The target is a bacterial CMP/dCMP-type deaminase domain-containing protein.

Target sequence: MVTLDQDDIRYLRRAIELSRAAKAKGNGAYGAVLVGADGAVLAEAENDQASGHDVTGHAEMNLLRIAGGRFDDRTLAGATVYASAEPCAMCAGAVFWSGVRRLVYALSSERNYGALPRTENELHLGCREVLARGRRGVVVDGPALEDEAEQVFRD

Starting nanobody, numbered sequentially along its chain: QLQLVESGGGLVQAGGSMRLSCAASGTISYYMMGWHRQAPGKQRELVARIVSSYIYYDDSVKGRFTISRDNTKNTVYLQMNSLKVEDTAVYYCAAWYLGGNLRLNTPDYWGQGTQVTVSS

The predicted pose of the binder on its target:
Amino acid sequence: MVTLDQDDIRYLRRAIELSRAAKAKGNGAYGAVLVGADGAVLAEAENDQASGHDVTGHAEMNLLRIAGGRFDDRTLAGATVYASAEPCAMCAGAVFWSGVRRLVYALSSERNYGALPRTENELHLGCREVLARGRRGVVVDGPALEDEAEQVFRD
Amino acid sequence: QLQLVESGGGLVQAGGSMRLSCAASGTISYYMMGWHRQAPGKQRELVARIVSSYIYYDDSVKGRFTISRDNTKNTVYLQMNSLKVEDTAVYYCAAWYLGGNLRLNTPDYWGQGTQVTVSS
């Protein structure tokens, strides 16, 4: 397990800011950031399911679609995805296919969904379970900053 | 199970006003809230939605309808002014969990609907 450093916390906070921006645009309250091995922010994205009319328009999906079109495999292999919330199974698959080898998330799915009534619109399969099925390892760190991340939903 | 109950519908003359209410059985702070309507023989269509300061109106109601919410009362409102015969429909309250899928025509919860009839 890798301990989060000050840079990891800064990038997670940026993802949380993006989640607030997504909500302010009438979308799901989720954001994501891609950071290269040298600490450069390579891409940022928000949920745009409602505004983009895209049922798969999760922040991580949008992020990795942009990144796949802009950066080569070596760059992506050294990069880290920072997500404002634990990726769903779809987004975990996207992380694997992107070749990214580290994922960091803020708000856990357990906390995000734990107090709410169950609906048929939920897919409960953890990102660690998805990524463990890949032959290439992906390091997953989180949760972290859960109070900050959750506050976006309450605001 | 979040339950949504609409009230305030009825008969109104064209040019008149009406206010719909949607009372929720629990907290609405984690949800985008909205209204759909279904005219006879037509598909259910989105009328308005609200989350935080973001508000959307269908073009057919812009400037005439106002959506608002009171999270402390778990209630959403639709103020309808300058009503037209074309506004005649069953109006449904809808809720979308902000952390879930945000498919506008398949909300996580629907109300039972309230009839609005606008006579000429």

Nothing here has been measured: all structures and effects on binding are computed predictions.

## Design 1

Problem: Does predicted binding go up, go down or stay flat when the starting binder takes Tyr54→Leu/Asp108→Asn?

Solution: Down. In the starting binder, Tyr54 in CDR2 rests against target Lys25 and Gly26, and Asp108 in CDR3 hydrogen-bonds to target Asn121. The variant cannot be placed reliably, so its contacts are unknown. Losing the flat ring, the negative charge or both could be responsible. The starting binder remains the incumbent, the best design so far.

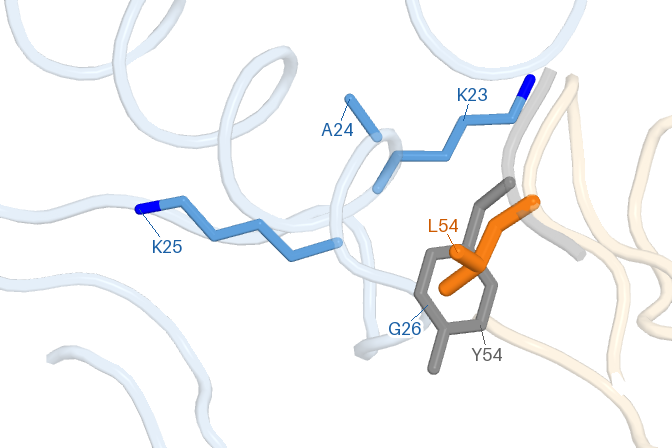
Tyr54→Leu beside target Lys23, Ala24, Lys25 and Gly26, with the old side chain gray, the new one orange and target residues blue. Here and below, any dashes link polar atoms that lie close in one sampled model; only those that persist from model to model count as bonds in the text.

## Design 2

Problem: Might Tyr54→Phe/Thr106→Lys be expected to bind the target more poorly?

Solution: No; it is predicted to bind better. Phe54 keeps the packing against target Lys25 and Gly26, suggesting that the ring suffices without its hydroxyl. CDR3 position 106 only grazes target Asn121, before and after. Elsewhere, binder Asn101 and Asp108 gain hydrogen bonds to target Gln49 and Thr119 respectively, and binder Leu104 settles against target Ala50. Neither mutation can be credited alone, and both enter the new incumbent.

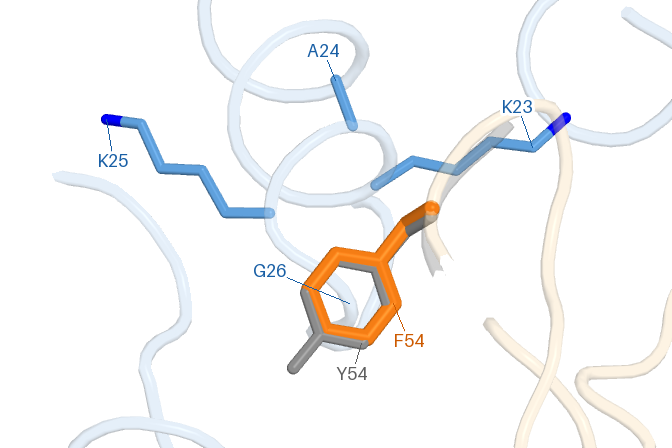
Tyr54→Phe beside target Lys23, Ala24, Lys25 and Gly26.

## Design 3

Problem: Is Pro107→His likely to make the binder stickier toward the target?

Solution: No, it is predicted to be far less sticky. Pro107 in CDR3 hardly meets target Asn121, and the variant has no dependable binding geometry, so contacts do not explain the drop. Proline restricts the backbone and may hold the loop in shape. The incumbent stays.

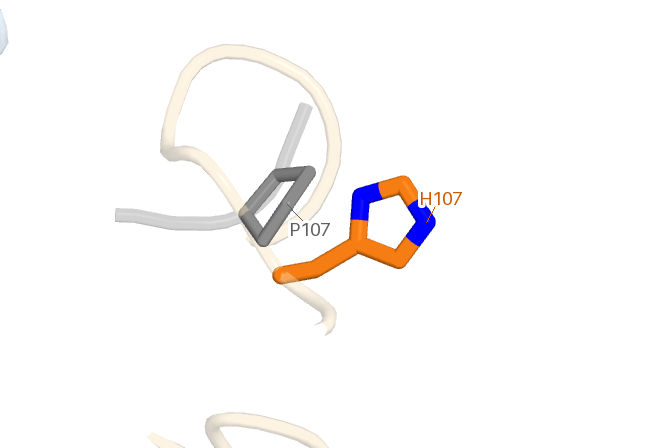
Pro107→His, with no target residue near enough to be drawn.

## Design 4

Problem: Would the binder be expected to bind better or worse after Pro107→Arg?

Solution: Far worse, by prediction. A long, positive side chain replaces the proline at the edge of target Asn121, and again no convincing complex emerges. Similar results from two different replacements suggest that proline's shape matters, though added bulk could also be the trouble. Pro107 is kept.

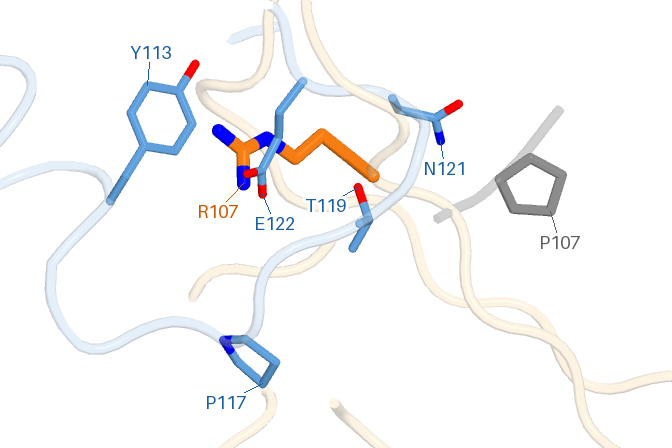
Pro107→Arg overlaid on the earlier design's pose, near target Tyr113, Pro117, Thr119, Asn121 and Glu122.

## Design 5

Problem: Which better describes the modelled Leu102→Ser variant: a stronger binder than the incumbent, or a weaker one?

Solution: A much weaker one, as modelled. Leu102 in CDR3 lies against target Asn27 and Gly28, while its backbone hydrogen-bonds to target Gln49. The variant's placement is uncertain, but small, polar serine probably cannot cover this target loop as leucine does. The incumbent is unchanged.

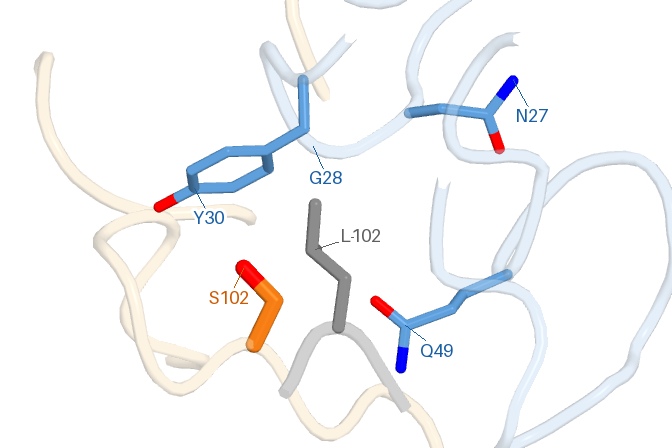
Leu102→Ser beside target Asn27, Gly28, Tyr30 and Gln49.

## Design 6

Problem: Up, down or flat: how does Tyr97→Ile/Arg103→Asn affect predicted binding?

Solution: Flat. In CDR3, Tyr97 hydrogen-bonds to the side chain and backbone of target Asn112 and leans on target Tyr113 and Leu116; Ile97 meets target Thr119 instead. Asn103, like the arginine, touches target Val55. Binder Val51 gains packing with target Gly26, while binder Leu98 loses its backbone hydrogen bond to target Ala29. The new packing may offset the losses. Neither mutation is carried forward.

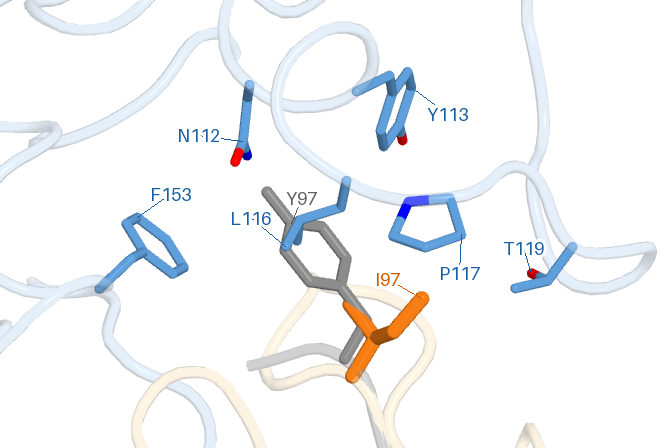
Tyr97→Ile among target Asn112, Tyr113, Leu116, Thr119 and Phe153.

## Design 7

Problem: Should poorer binding be expected from Gly100→Lys?

Solution: No; better binding is expected. Gly100 in CDR3 only skims target Tyr30, Gln49 and Tyr113. Lys100 packs against target Tyr30 and His58, and its backbone hydrogen-bonds to target Gln49 and His58. Lysine's long hydrocarbon stem plausibly suits those rings.

Binder Met32, Leu98 and Asn101 also gain packing with target Gly26, Asn27 and Asn121 respectively. In exchange, binder Tyr30 leaves target Phe153, and binder Tyr97 loses its packing with target Tyr113 and its bond to the Asn112 backbone. Lys100 joins the incumbent.

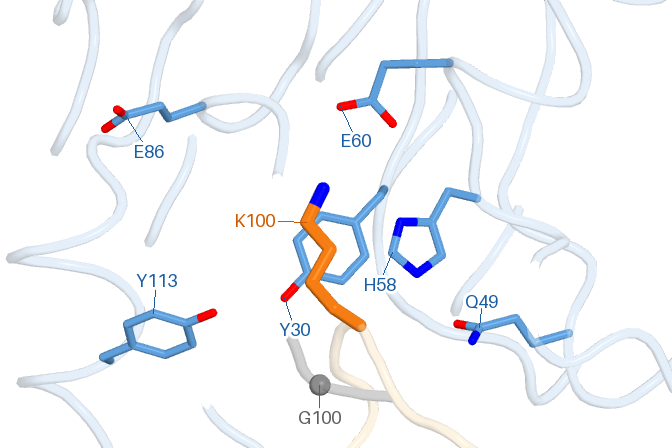
Gly100→Lys among target Tyr30, Gln49, His58, Glu60, Glu86 and Tyr113.

## Design 8

Problem: Is Lys100→Asn/Arg103→Leu likely to give a stickier binder?

Solution: No, predicted binding is about the same. Asn100 makes only glancing contacts in place of lysine's hold on target Tyr30, Gln49 and His58, while Leu103 still meets target Val55. Binder Tyr97 regains its lost contacts with target Asn112 and Tyr113, and the backbone of binder Gly99 bonds to target Tyr30. These gains may compensate, so lysine does not appear essential. The incumbent stands.

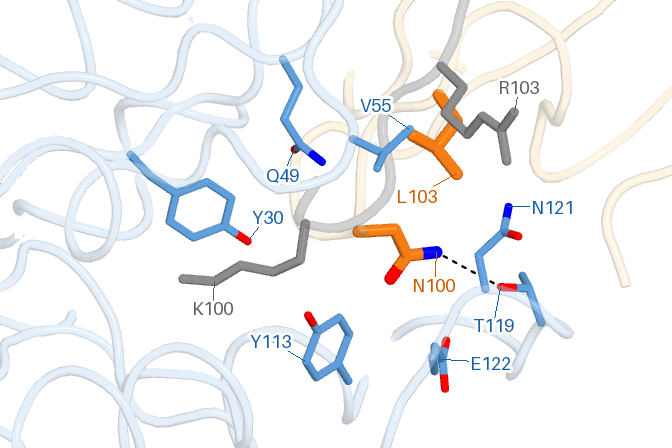
Lys100→Asn/Arg103→Leu near target Tyr30, Gln49, Val55, Tyr113, Thr119 and Glu122.

## Design 9

Problem: Would modelled binding be better or worse after Ser52→Glu/Tyr109→Asn?

Solution: Much worse, according to the prediction. Ser52 in CDR2 only brushes target Lys23 and Asp155, as Tyr109 in CDR3 does target Pro117. Such light contacts explain little, and the variant has no trustworthy pose. Glutamate might repel target Asp155, or the tyrosine might support CDR3. Both mutations are dropped.

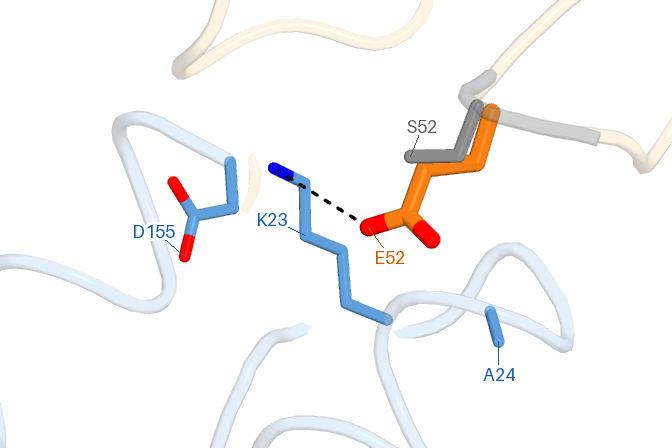
Ser52→Glu beside target Lys23, Ala24 and Asp155.

## Design 10

Problem: Is Tyr31→Val/Tyr97→Thr predicted to be a stronger binder than the incumbent, or a weaker one?

Solution: A far weaker one, by prediction. Tyr31 in CDR1 scarcely reaches target Pro117, whereas Tyr97 sits against target Leu116 and Phe153. Where the replacements lie is unresolved. Threonine may suit that hydrophobic patch poorly, but design 6 tolerates losing the ring at 97, so the change at 31 may matter too. The incumbent keeps both tyrosines.

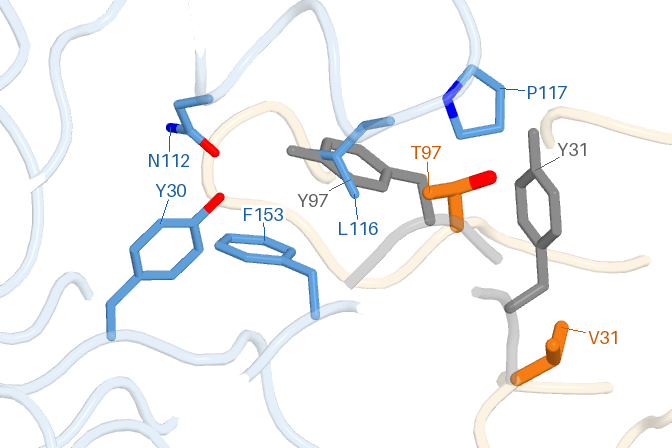
Tyr31→Val/Tyr97→Thr near target Tyr30, Asn112, Leu116, Pro117 and Phe153.

## Design 11

Problem: With Arg49→Gly, is computed binding up, down or flat?

Solution: Sharply down. Arg49 in CDR2 hydrogen-bonds to the backbone of target Gly26. The variant cannot be positioned with confidence, but glycine has no side chain to make that bond and may also loosen the binder locally. Arg49 stays.

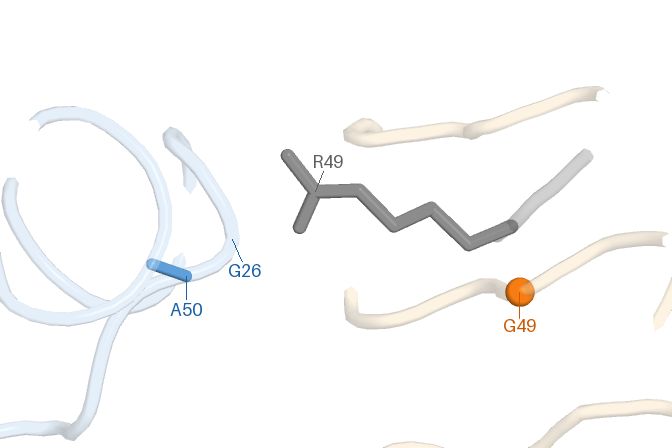
Arg49→Gly near target Gly26 and Ala50.

## Design 12

Problem: Might Tyr97→Phe/Lys100→Gly be expected to bind more poorly?

Solution: Yes, poorer binding is expected. Phe97 keeps contact with target Leu116 but not Phe153. Gly100 gives up lysine's packing and backbone bonds, merely grazing target Tyr30 and Gln49. Binder Leu98 trades target Asn27 for Phe153, and binder Gly99 gains a bond to target Tyr30. Undoing design 7 could account for the decline, so the missing hydroxyl cannot be singled out. The incumbent holds.

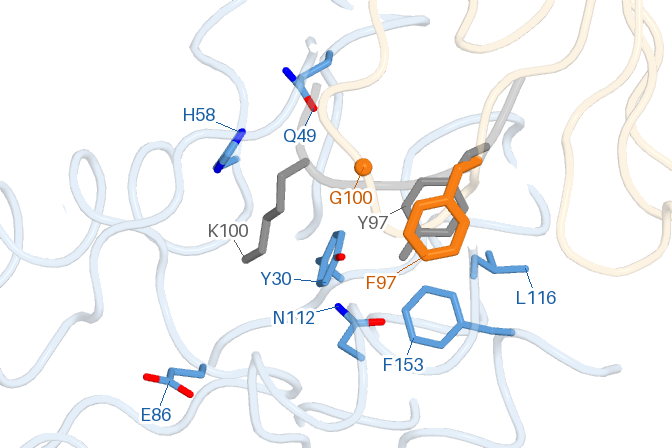
Tyr97→Phe/Lys100→Gly among target Tyr30, Gln49, His58, Asn112, Leu116 and Phe153.

## Design 13

Problem: Is Leu98→Ile/Lys100→Gly likely to make the binder stickier?

Solution: Yes, it is predicted to be stickier. Ile98 in CDR3 retains leucine's packing with target Lys23 and backbone bond to target Ala29, and meets target Phe153 in place of Asn27. Gly100 again surrenders lysine's hold. Elsewhere, the backbones of binder Ser29 and Ser52 gain hydrogen bonds to target Asp155, and binder Tyr30 returns to target Phe153, although binder Met32, Asn101 and Leu102 lose some packing.

This variant differs from design 2 only at position 98 and outranks design 7, which itself outranks design 2, so isoleucine earns the credit. Its branching near the backbone may seat the loop more favorably. This design becomes the incumbent.

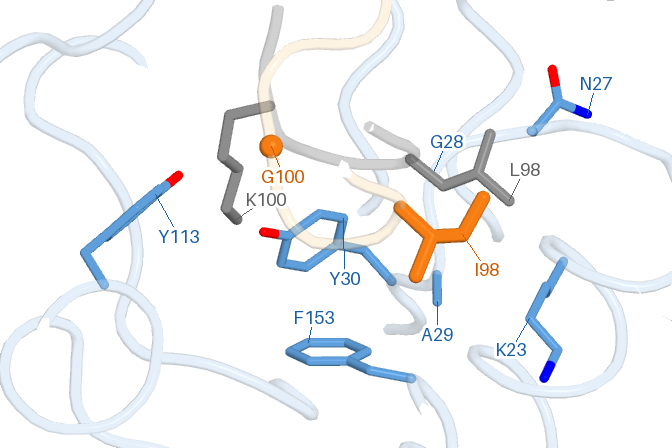
Leu98→Ile/Lys100→Gly among target Lys23, Asn27, Ala29, Tyr30, Tyr113 and Phe153.

## Design 14

Problem: Is the binder expected to bind better or worse after Leu104→Ser/Pro107→Thr?

Solution: Far worse binding is expected. In CDR3, Leu104 covers target Ala50 and Pro107 lies at the fringe of target Asn121. The variant yields no reliable complex. Serine removes hydrophobic surface, but designs 3 and 4 suggest that losing proline could be enough by itself. Neither mutation is kept.

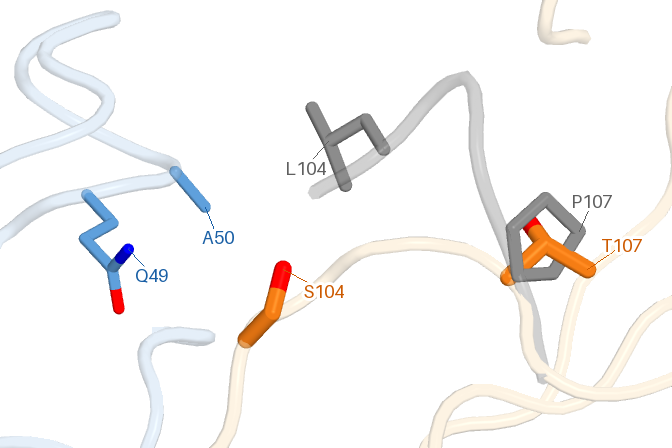
Leu104→Ser/Pro107→Thr overlaid on the earlier design's pose, near target Gln49 and Ala50.

## Design 15

Problem: Which fits the prediction for Ser52→His/Gly99→Asn: a stronger binder than the incumbent, or a weaker one?

Solution: A much weaker one is predicted. Both original residues hydrogen-bond through their backbones, Ser52 to target Asp155 and Gly99 to target Tyr30, Asn112 and Tyr113. Larger side chains could obstruct either close approach, though the variant's geometry is too uncertain to say. The incumbent is retained.

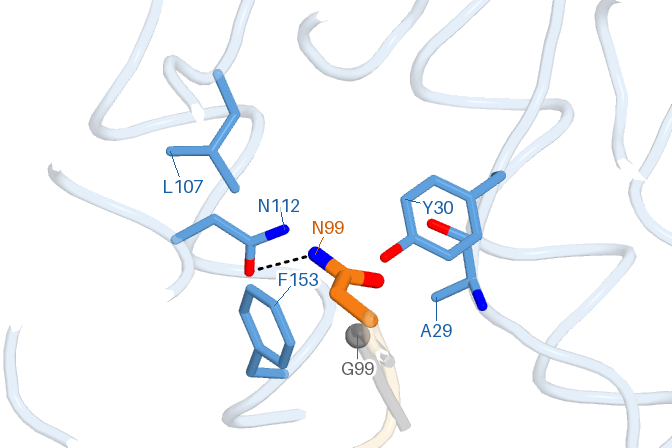
Gly99→Asn among target Ala29, Tyr30, Leu107, Asn112 and Phe153.

## What the predictions favor

The best overall is design 13, which carries Tyr54→Phe/Leu98→Ile/Thr106→Lys. It is predicted to bind far better than the start, with moderate confidence in its modelled interface.

Final sequence: QLQLVESGGGLVQAGGSMRLSCAASGTISYYMMGWHRQAPGKQRELVARIVSSFIYYDDSVKGRFTISRDNTKNTVYLQMNSLKVEDTAVYYCAAWYIGGNLRLNKPDYWGQGTQVTVSS

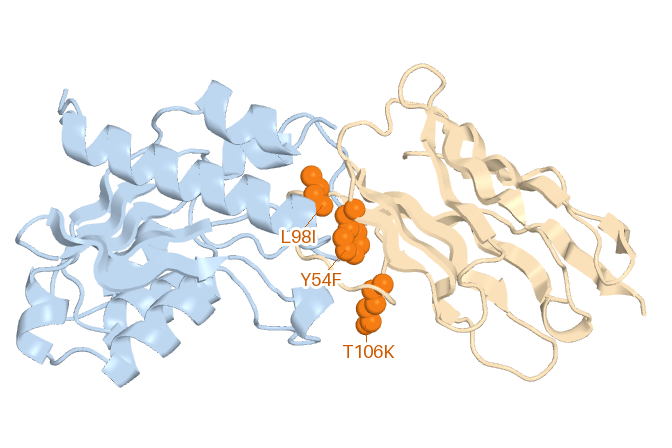
The final complex, with the target pale blue, the binder pale orange and side chains that differ from the start as orange spheres.

The predictions favor a CDR3 that combines hydrophobic packing with close backbone hydrogen bonding. Isoleucine is preferred to leucine at 98, against target Lys23 and Phe153, and Gly99 brings its backbone to target Tyr30, Asn112 and Tyr113. Tyr97 bonds to target Asn112 and covers target Tyr113, Leu116 and Phe153, though isoleucine is tolerated in one pairing. Leu104 supplies nonpolar contact with target Ala50, while polar Asn101 bonds to target Gln49 and His58, and Asp108 to target Asn121. Binder positions 100 and 103 appear more permissive.

In CDR2, they favor an aromatic ring at 54 over target Lys25 and Gly26, with Arg49 reaching the backbone of that glycine and Val51 against target Lys23. At the target's C-terminus, binder Tyr30 lies against target Phe153 and Arg154. Target Asp155 takes hydrogen bonds from binder Ser29, Ser52 and framework Asn71, and a salt bridge from framework Arg69.

The predictions argue most clearly against replacing binder Pro107 or cutting back Arg49 or Leu102, even though Leu102 is not among the main final contacts. Larger residues at 52 and 99, and the combinations Tyr54→Leu/Asp108→Asn and Tyr31→Val/Tyr97→Thr, also look best avoided, though that evidence comes only from paired mutations.